Biochemist: The target is TrmJ, a tRNA methyltransferase from Gammaproteobacteria: MSASTRIRFVLVGTQHPGNIGAAARAMKTMGLARLVLVAPEKGVDEEAMRRAAGADDLLVDAPVHATLAEAVADCQLVLGCTARSRRVALEELLPAVGAQQAVEAAAAGQEVAVVFGRERTGLTNDELELCQRAIHIPSDPAFSSLNLGAAVQVLAYAVRMAVLGETAAAADEPGFREQPATHDQVEGFYGQLGQTLDAIDFHKGRSPDSAMRKLRRLFGKAALTEQEVRLLRGILADAQRMARLAGPDNGQG

The starting design is a 92-residue minibinder: EDKIEKSSFRIKLKTKEEKERYKELSKRGIKKAKEFLKELKKENPKLAKELKKEIKELEKLSKKSAVFVGPIYIAPDGKVRFNFVLAEVEEK

Computed backbone of the complex, before any changes:
Amino acid sequence: MSASTRIRFVLVGTQHPGNIGAAARAMKTMGLARLVLVAPEKGVDEEAMRRAAGADDLLVDAPVHATLAEAVADCQLVLGCTARSRRVALEELLPAVGAQQAVEAAAAGQEVAVVFGRERTGLTNDELELCQRAIHIPSDPAFSSLNLGAAVQVLAYAVRMAVLGETAAAADEPGFREQPATHDQVEGFYGQLGQTLDAIDFHKGRSPDSAMRKLRRLFGKAALTEQEVRLLRGILADAQRMARLAGPDNGQG
Amino acid sequence: EDKIEKSSFRIKLKTKEEKERYKELSKRGIKKAKEFLKELKKENPKLAKELKKEIKELEKLSKKSAVFVGPIYIAPDGKVRFNFVLAEVEEK
Repeated sequence: MSASTRIRFVLVGTQHPGNIGAAARAMKTMGLARLVLVAPEKGVDEEAMRRAAGADDLLVDAPVHATLAEAVADCQLVLGCTARSRRVALEELLPAVGAQQAVEAAAAGQEVAVVFGRERTGLTNDELELCQRAIHIPSDPAFSSLNLGAAVQVLAYAVRMAVLGETAAAADEPGFREQPATHDQVEGFYGQLGQTLDAIDFHKGRSPDSAMRKLRRLFGKAALTEQEVRLLRGILADAQRMARLAGPDNGQG
Repeated sequence: EDKIEKSSFRIKLKTKEEKERYKELSKRGIKKAKEFLKELKKENPKLAKELKKEIKELEKLSKKSAVFVGPIYIAPDGKVRFNFVLAEVEEK
């Protein structure tokens, strides 16, 4: 099974349906079929169909989600394509490097998402926080505007080149292999972490948002396995229990 | 206000092969719409009843024409939106 079958391209908040069609065409020419839409502003129209030009099947098959979190819940690697973002301090990759990482993860059996934002405003900071790495397409600084369909074409081509360059030896490195945690599993951990930090009064009246962003960045680097998530959630459950026992009414009587 | 907003337009197909392709896409599109309906029923049963009526109309149209059903989604204003396309083979 080709590694490309585990790589999805996710368009978030697309403002012009023609760009959805262009993206479908760009993907299909490069052997990609898993187009995913998140909260598009407008539905497929005549311009989208015309621009898709024989890639209409990708439009029919494309699931539509309300949020990016839903679209990537089962992915182990989420790469955000962004113009220039240092808001969340993500590792920033060139397209060829990001595509190579995507194909290597897919060849190892992982689900991978490459995520693109709105034409004019890109991905929000909250959406970038769901990404483990960023891909930046370098352009001429004197004229750096890049159409969404063109950006998809660049990444689709980079993925195609990585697929064609992949060797069987690279997929079977020696050593122990633990199952990576899915996005949804890791999000469950972050939810419990937030509850635990509240229960132990970690924030001391401060906003939890800054600490949670920093913790998401920290654990995003770790590439947590399912076993590691279970370990961490067990630690958090014990901390929550101890916080209940230490409260004014510990109820354990 | 719970509402379904839809629009339609026509395209002309060049060959009978394209027509057969679009008939297959019609079946897949209706299947995807039914999957969306199942999830919508959990969140908003009244709106799901209205969408079910629309899907039945699309099935009727698909018996006479190839009908492409675009992605169905909940727009920011809370309405369900989608487009559909009637595909006909050009005679000339």

How does it sit?

Structural biologist: The binder's first helix sets Arg21, Tyr22 and Arg28 against target Asp56, Asp57 and Asp61. Its Phe9, Leu25 and Phe68 cover a hydrophobic patch comprising target Val44, Met49, Leu59 and Val60, while its Tyr73 and Asn83 hydrogen-bond to the backbone of the target's Gly43–Val44 loop. These structures, and every effect on binding we discuss, are computed rather than measured.

Biochemist: What happens when the binder's first helix takes arginine 21 to asparagine and arginine 28 to alanine?

Structural biologist: Predicted affinity is lower, and the mutant cannot be placed reliably. Arg21 had salt bridges with target Asp56 and Asp57, and Arg28 with Asp61. Removing positive charge opposite this acidic stretch probably hurts, though the two mutations cannot be judged separately.

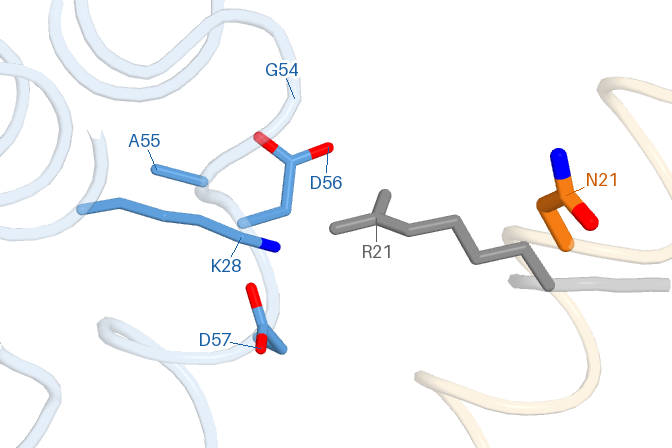
Arginine 21 to asparagine near target Lys28, Gly54, Asp56 and Asp57, with the old side chain gray, the new one orange and target residues blue. The close-ups each come from a single predicted structure, whose polar contacts are dashed; a bond that most other predictions lack is treated as absent in the text.

Biochemist: And valine 69 to proline, in the second strand?

Structural biologist: Predicted affinity is about the same. Valine had no lasting target contact, and proline only grazes target Val60. New hydrogen bonds from binder Lys32 and Tyr73 to the target backbone bring no clear benefit, so the starting design stays.

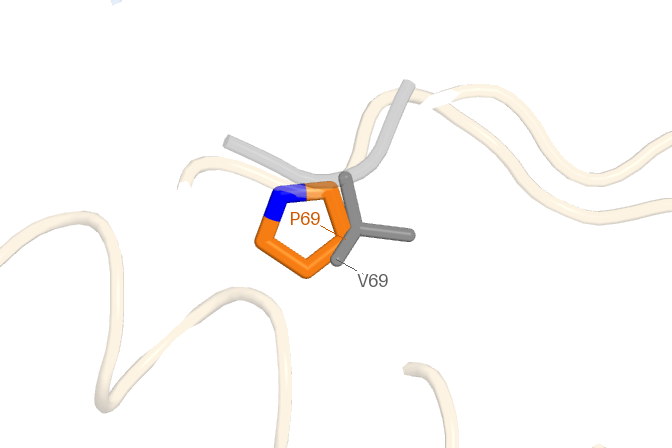
Valine 69 to proline, with no target residue close enough to draw.

Biochemist: What about glycine 29 to aspartate, in the first helix?

Structural biologist: The calculation disfavors it and finds no dependable binding arrangement. Glycine lay just within reach of target Val60. Aspartate would likely crowd that spot and put negative charge beside an acidic helix.

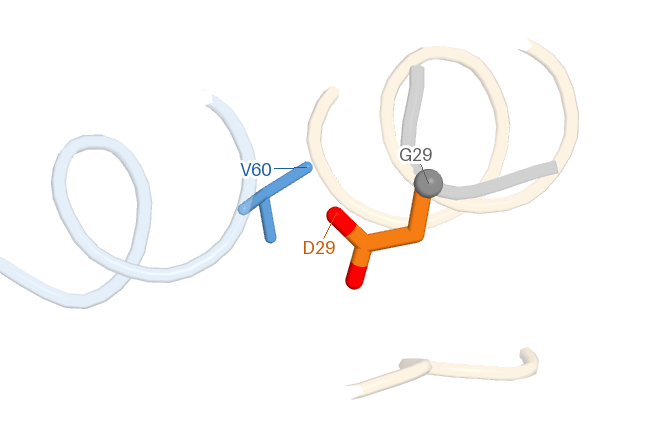
Glycine 29 to aspartate near target Val60, overlaid on the earlier design's pose.

Biochemist: Suppose the second strand takes phenylalanine 68 to leucine.

Structural biologist: The calculation is essentially indifferent, and phenylalanine stays. The ring rested on target Val44, Met49, Leu59 and Val60, while leucine keeps Met49 and Val60. An aromatic side chain seems unnecessary here.

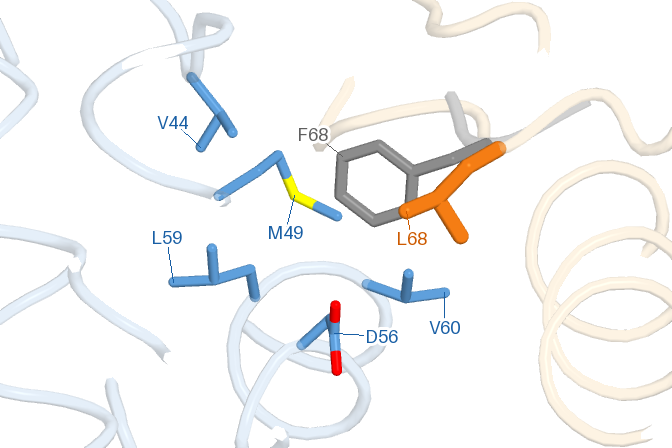
Phenylalanine 68 to leucine among target Val44, Met49, Leu59 and Val60.

Biochemist: Isoleucine 11 to alanine, in the first strand?

Structural biologist: Predicted affinity hardly moves, so this is not adopted. Isoleucine merely brushed target Met49, and alanine falls short of it. That contact apparently contributes little.

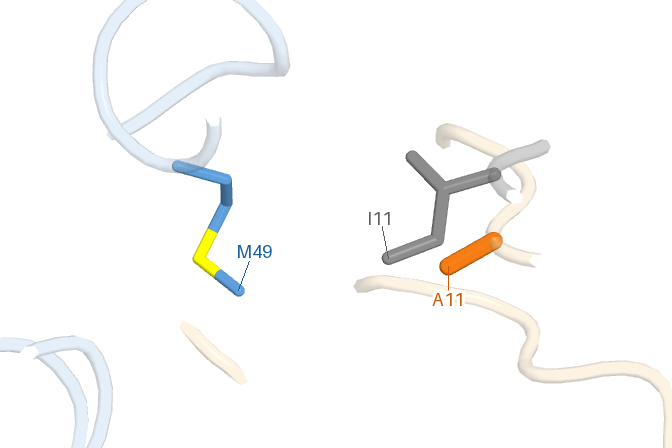
Isoleucine 11 to alanine near target Met49.

Biochemist: How does glycine 70 to leucine fare, in the loop after the second strand?

Structural biologist: Predicted affinity is higher, and this mutant becomes the working design. Glycine made no sustained contact, whereas leucine settles against target Val44, plausibly burying more hydrophobic surface. Binder Pro71 also shifts from target Val64 to Leu59, and binder Lys32 gains a hydrogen bond to the backbone of target Asp61.

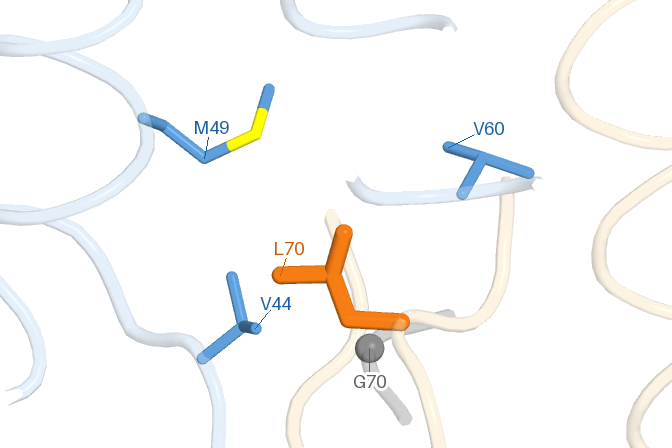
Glycine 70 to leucine beside target Val44, Met49 and Val60.

Biochemist: What of lysine 52 to glutamate, in the second helix?

Structural biologist: It is favored by the calculation and joins Leu70 in the working design. Neither side chain stays in touch with the target, so the contacts do not explain the gain.

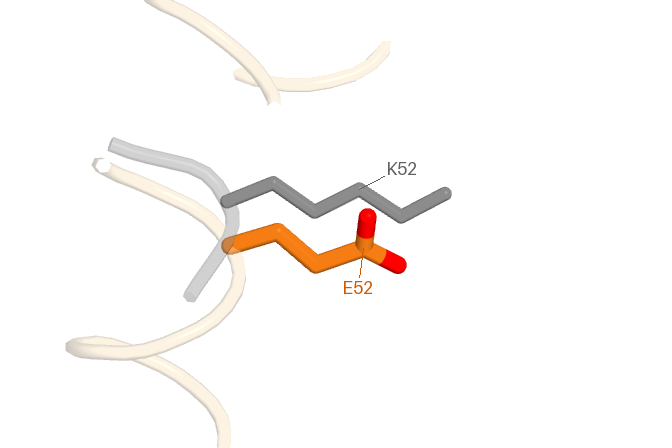
Lysine 52 to glutamate, with no target residue in drawing range.

Biochemist: And leucine 70 to arginine?

Structural biologist: Predicted affinity is far lower, and the mutant's position on the target becomes uncertain. Leucine lay against target Val44. Arginine would bring a charged group onto that hydrophobic patch, where shedding its water is presumably costly.

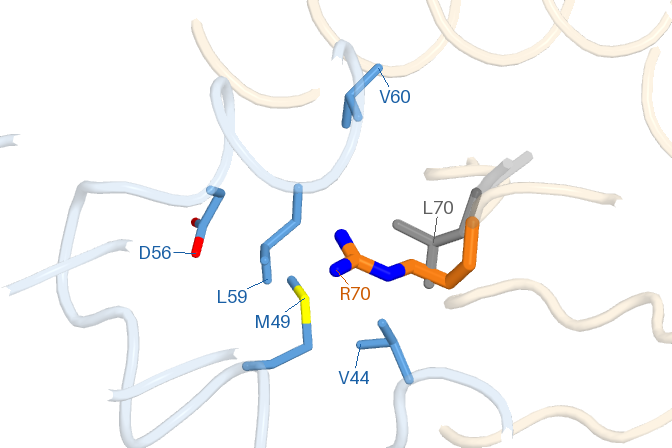
Leucine 70 to arginine among target Val44, Met49, Leu59 and Val60.

Biochemist: How about phenylalanine 68 to valine?

Structural biologist: The calculation favors it, and it is carried forward. In the working design, phenylalanine touched target Met49 and Val60. Valine keeps only Val60, but binder Leu70 now reaches Met49 and binder Pro71 meets Val44. With leucine at 70, a smaller neighbor may let the loop seat better.

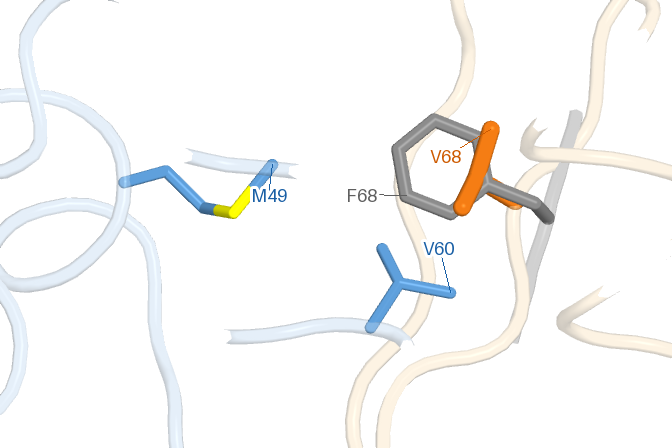
Phenylalanine 68 to valine near target Met49 and Val60.

Biochemist: Take leucine 37 to alanine in the first helix, together with glutamate 50 to lysine in the second.

Structural biologist: This mutant has higher predicted affinity, so both mutations enter the working design. Neither position engages the target before or after. Elsewhere, binder Tyr73 gains contact with target Pro40, and binder Pro76 with Glu41. The effect looks indirect, and neither mutation can be credited alone.

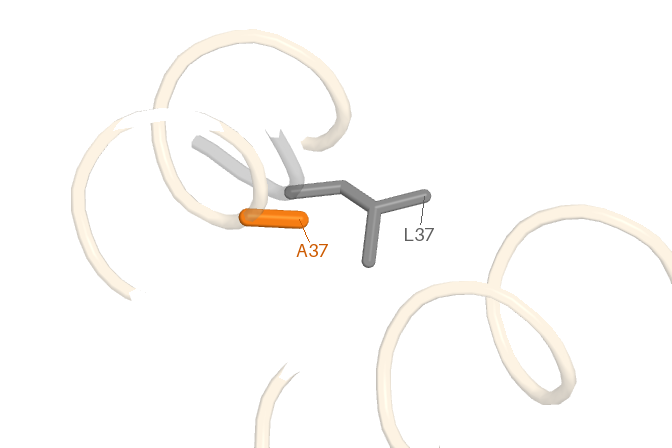
Leucine 37 to alanine, with no target residue near enough to show.

Biochemist: What does glycine 29 to leucine do?

Structural biologist: It is strongly disfavored by the calculation. Leucine presses on target Val60, which glycine only skimmed, but binder Arg21 loses its hydrogen bond to the backbone of target Gly54, and binder Leu25 leaves Asp57. Together with the aspartate result, this suggests that a side chain here pushes the helix out of place.

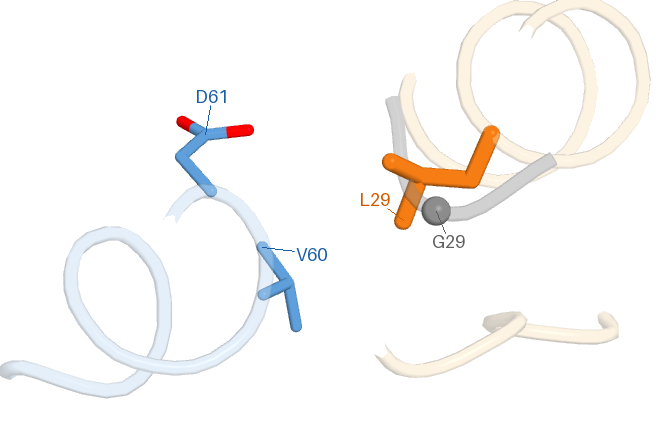
Glycine 29 to leucine beside target Val60 and Asp61.

Biochemist: Leucine 70 to alanine?

Structural biologist: Predicted affinity is much lower. Alanine still meets target Val44 but misses Met49. Binder Val68 also comes off target Val60, and binder Tyr73 loses its hydrogen bond to Gly43. New contacts with target Asp56 do not compensate. A methyl group seems too small to support this region.

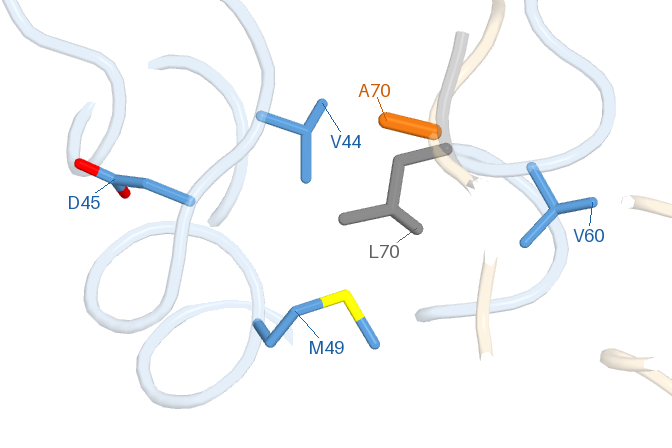
Leucine 70 to alanine near target Val44, Met49 and Val60.

Biochemist: And leucine 70 to valine?

Structural biologist: The calculation disfavors this heavily too. Valine retains target Val44 and gives up Met49, which binder Val85 picks up. Binder Val68 and Pro71 lose their hold on target Val60 and Val44, respectively. Being hydrophobic is apparently insufficient without leucine's reach.

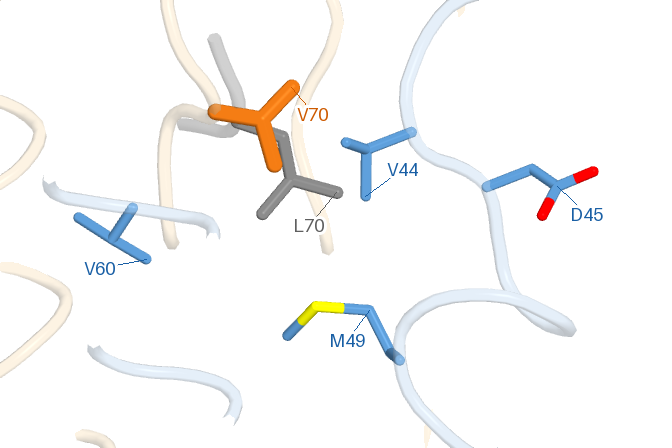
Leucine 70 to valine beside target Val44, Met49 and Val60.

Biochemist: What about valine 85 to phenylalanine, in the fourth strand?

Structural biologist: Here predicted affinity is lower. The ring lies against target Met49, which valine scarcely reached, but binder Leu70 loses Met49 and binder Pro71 loses Val44. The added bulk probably displaces better-fitting contacts.

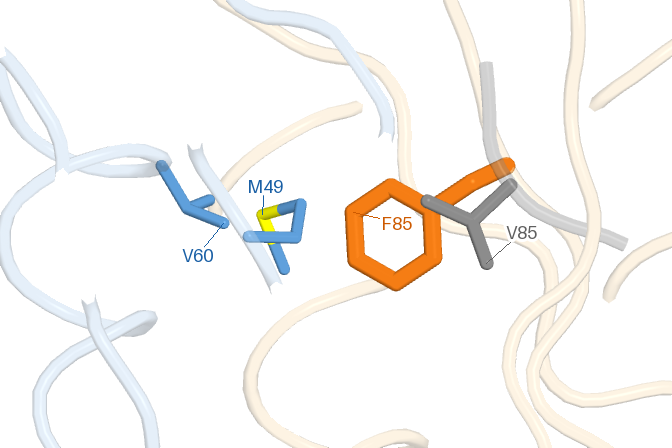
Valine 85 to phenylalanine near target Met49 and Val60.

Biochemist: How does the first strand take phenylalanine 9 to aspartate?

Structural biologist: That mutation is disfavored by the calculation. Phenylalanine covered target Asp45, Glu46 and Met49. Aspartate touches only Glu46, putting like charges together, and binder Val68 slips off target Val60. Repulsion and lost hydrophobic cover may both contribute.

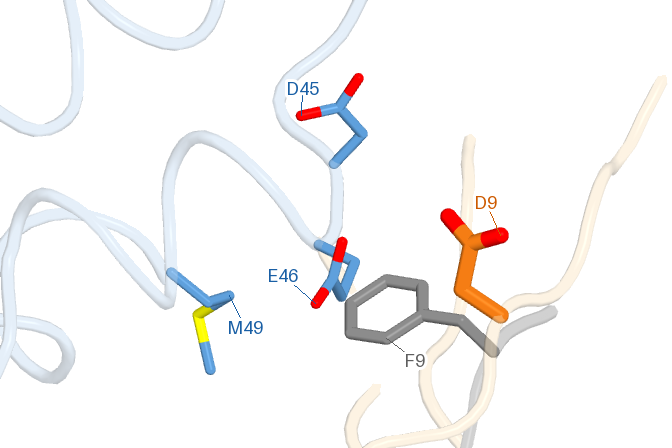
Phenylalanine 9 to aspartate beside target Asp45, Glu46 and Met49.

Biochemist: Isoleucine 72 to phenylalanine, in the loop before the third strand?

Structural biologist: Predicted affinity comes out lower. Either side chain makes only glancing contact with target Val64, so the interface offers no explanation.

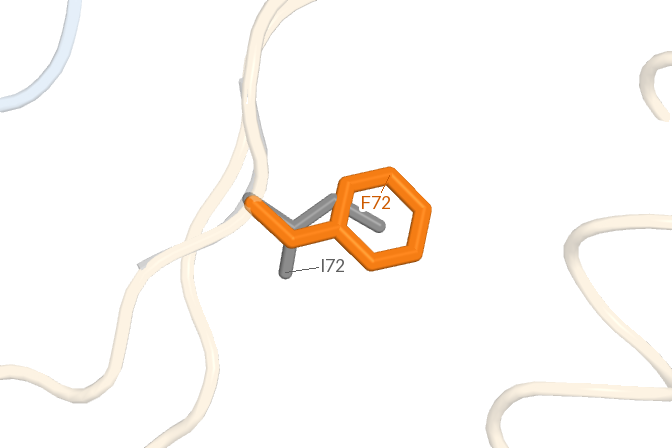
Isoleucine 72 to phenylalanine, with no target residue drawn.

Biochemist: And leucine 70 to glycine?

Structural biologist: Predicted affinity is far lower. Glycine abandons target Val44 and Met49, and binder Pro71 returns to target Val64. Further off, binder Arg21 loses its salt bridge with target Asp57 and its hydrogen bond to Gly54. This suggests that Leu70 helps position the whole binder.

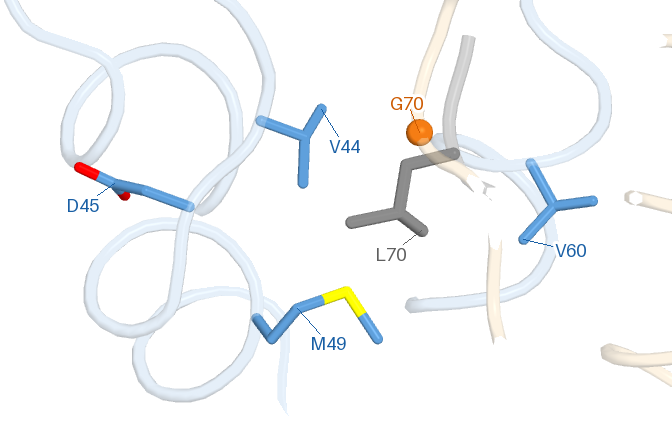
Leucine 70 to glycine near target Val44, Met49 and Val60.

Biochemist: Which design is best overall?

Structural biologist: The working design, carrying Ala37, Lys50, Glu52, Val68 and Leu70. Its predicted affinity is far higher than at the start, and its interface is modelled with confidence.

Its sequence is: EDKIEKSSFRIKLKTKEEKERYKELSKRGIKKAKEFAKELKKENPKLAKKLEKEIKELEKLSKKSAVVVLPIYIAPDGKVRFNFVLAEVEEK

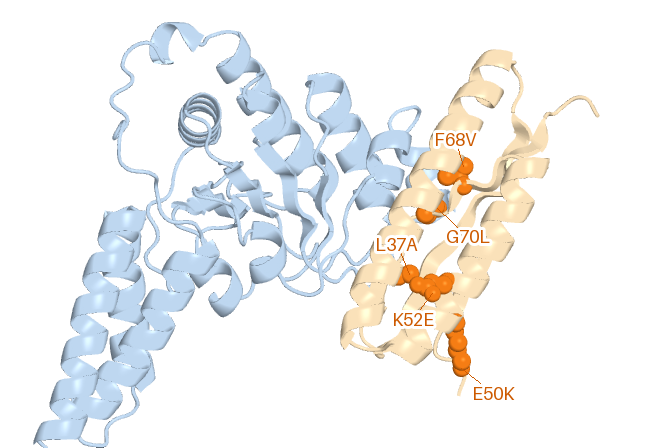
The final complex, with the target pale blue, the binder pale orange and side chains that differ from the start as orange spheres.

Biochemist: So what does this target want from a binder?

Structural biologist: The predictions favor a closely fitted hydrophobic center: leucine at binder position 70 spanning target Val44 and Met49, a compact valine at 68 on Val60, and Phe9 over Met49 and its acidic neighbors. Opposite target Asp56, Asp57 and Asp61, they favor keeping the binder's positive Arg21 and Arg28, though these were only changed together. Binder Tyr73 and Asn83 supply hydrogen bonds to the target's Gly43–Val44 backbone, but were never varied.

The calculation favors leaving glycine at binder position 29. It disfavors shorter or positively charged side chains at 70, aspartate at 9, and phenylalanine at 72 or 85. A new contact appears to help only when it leaves the important surrounding ones in place.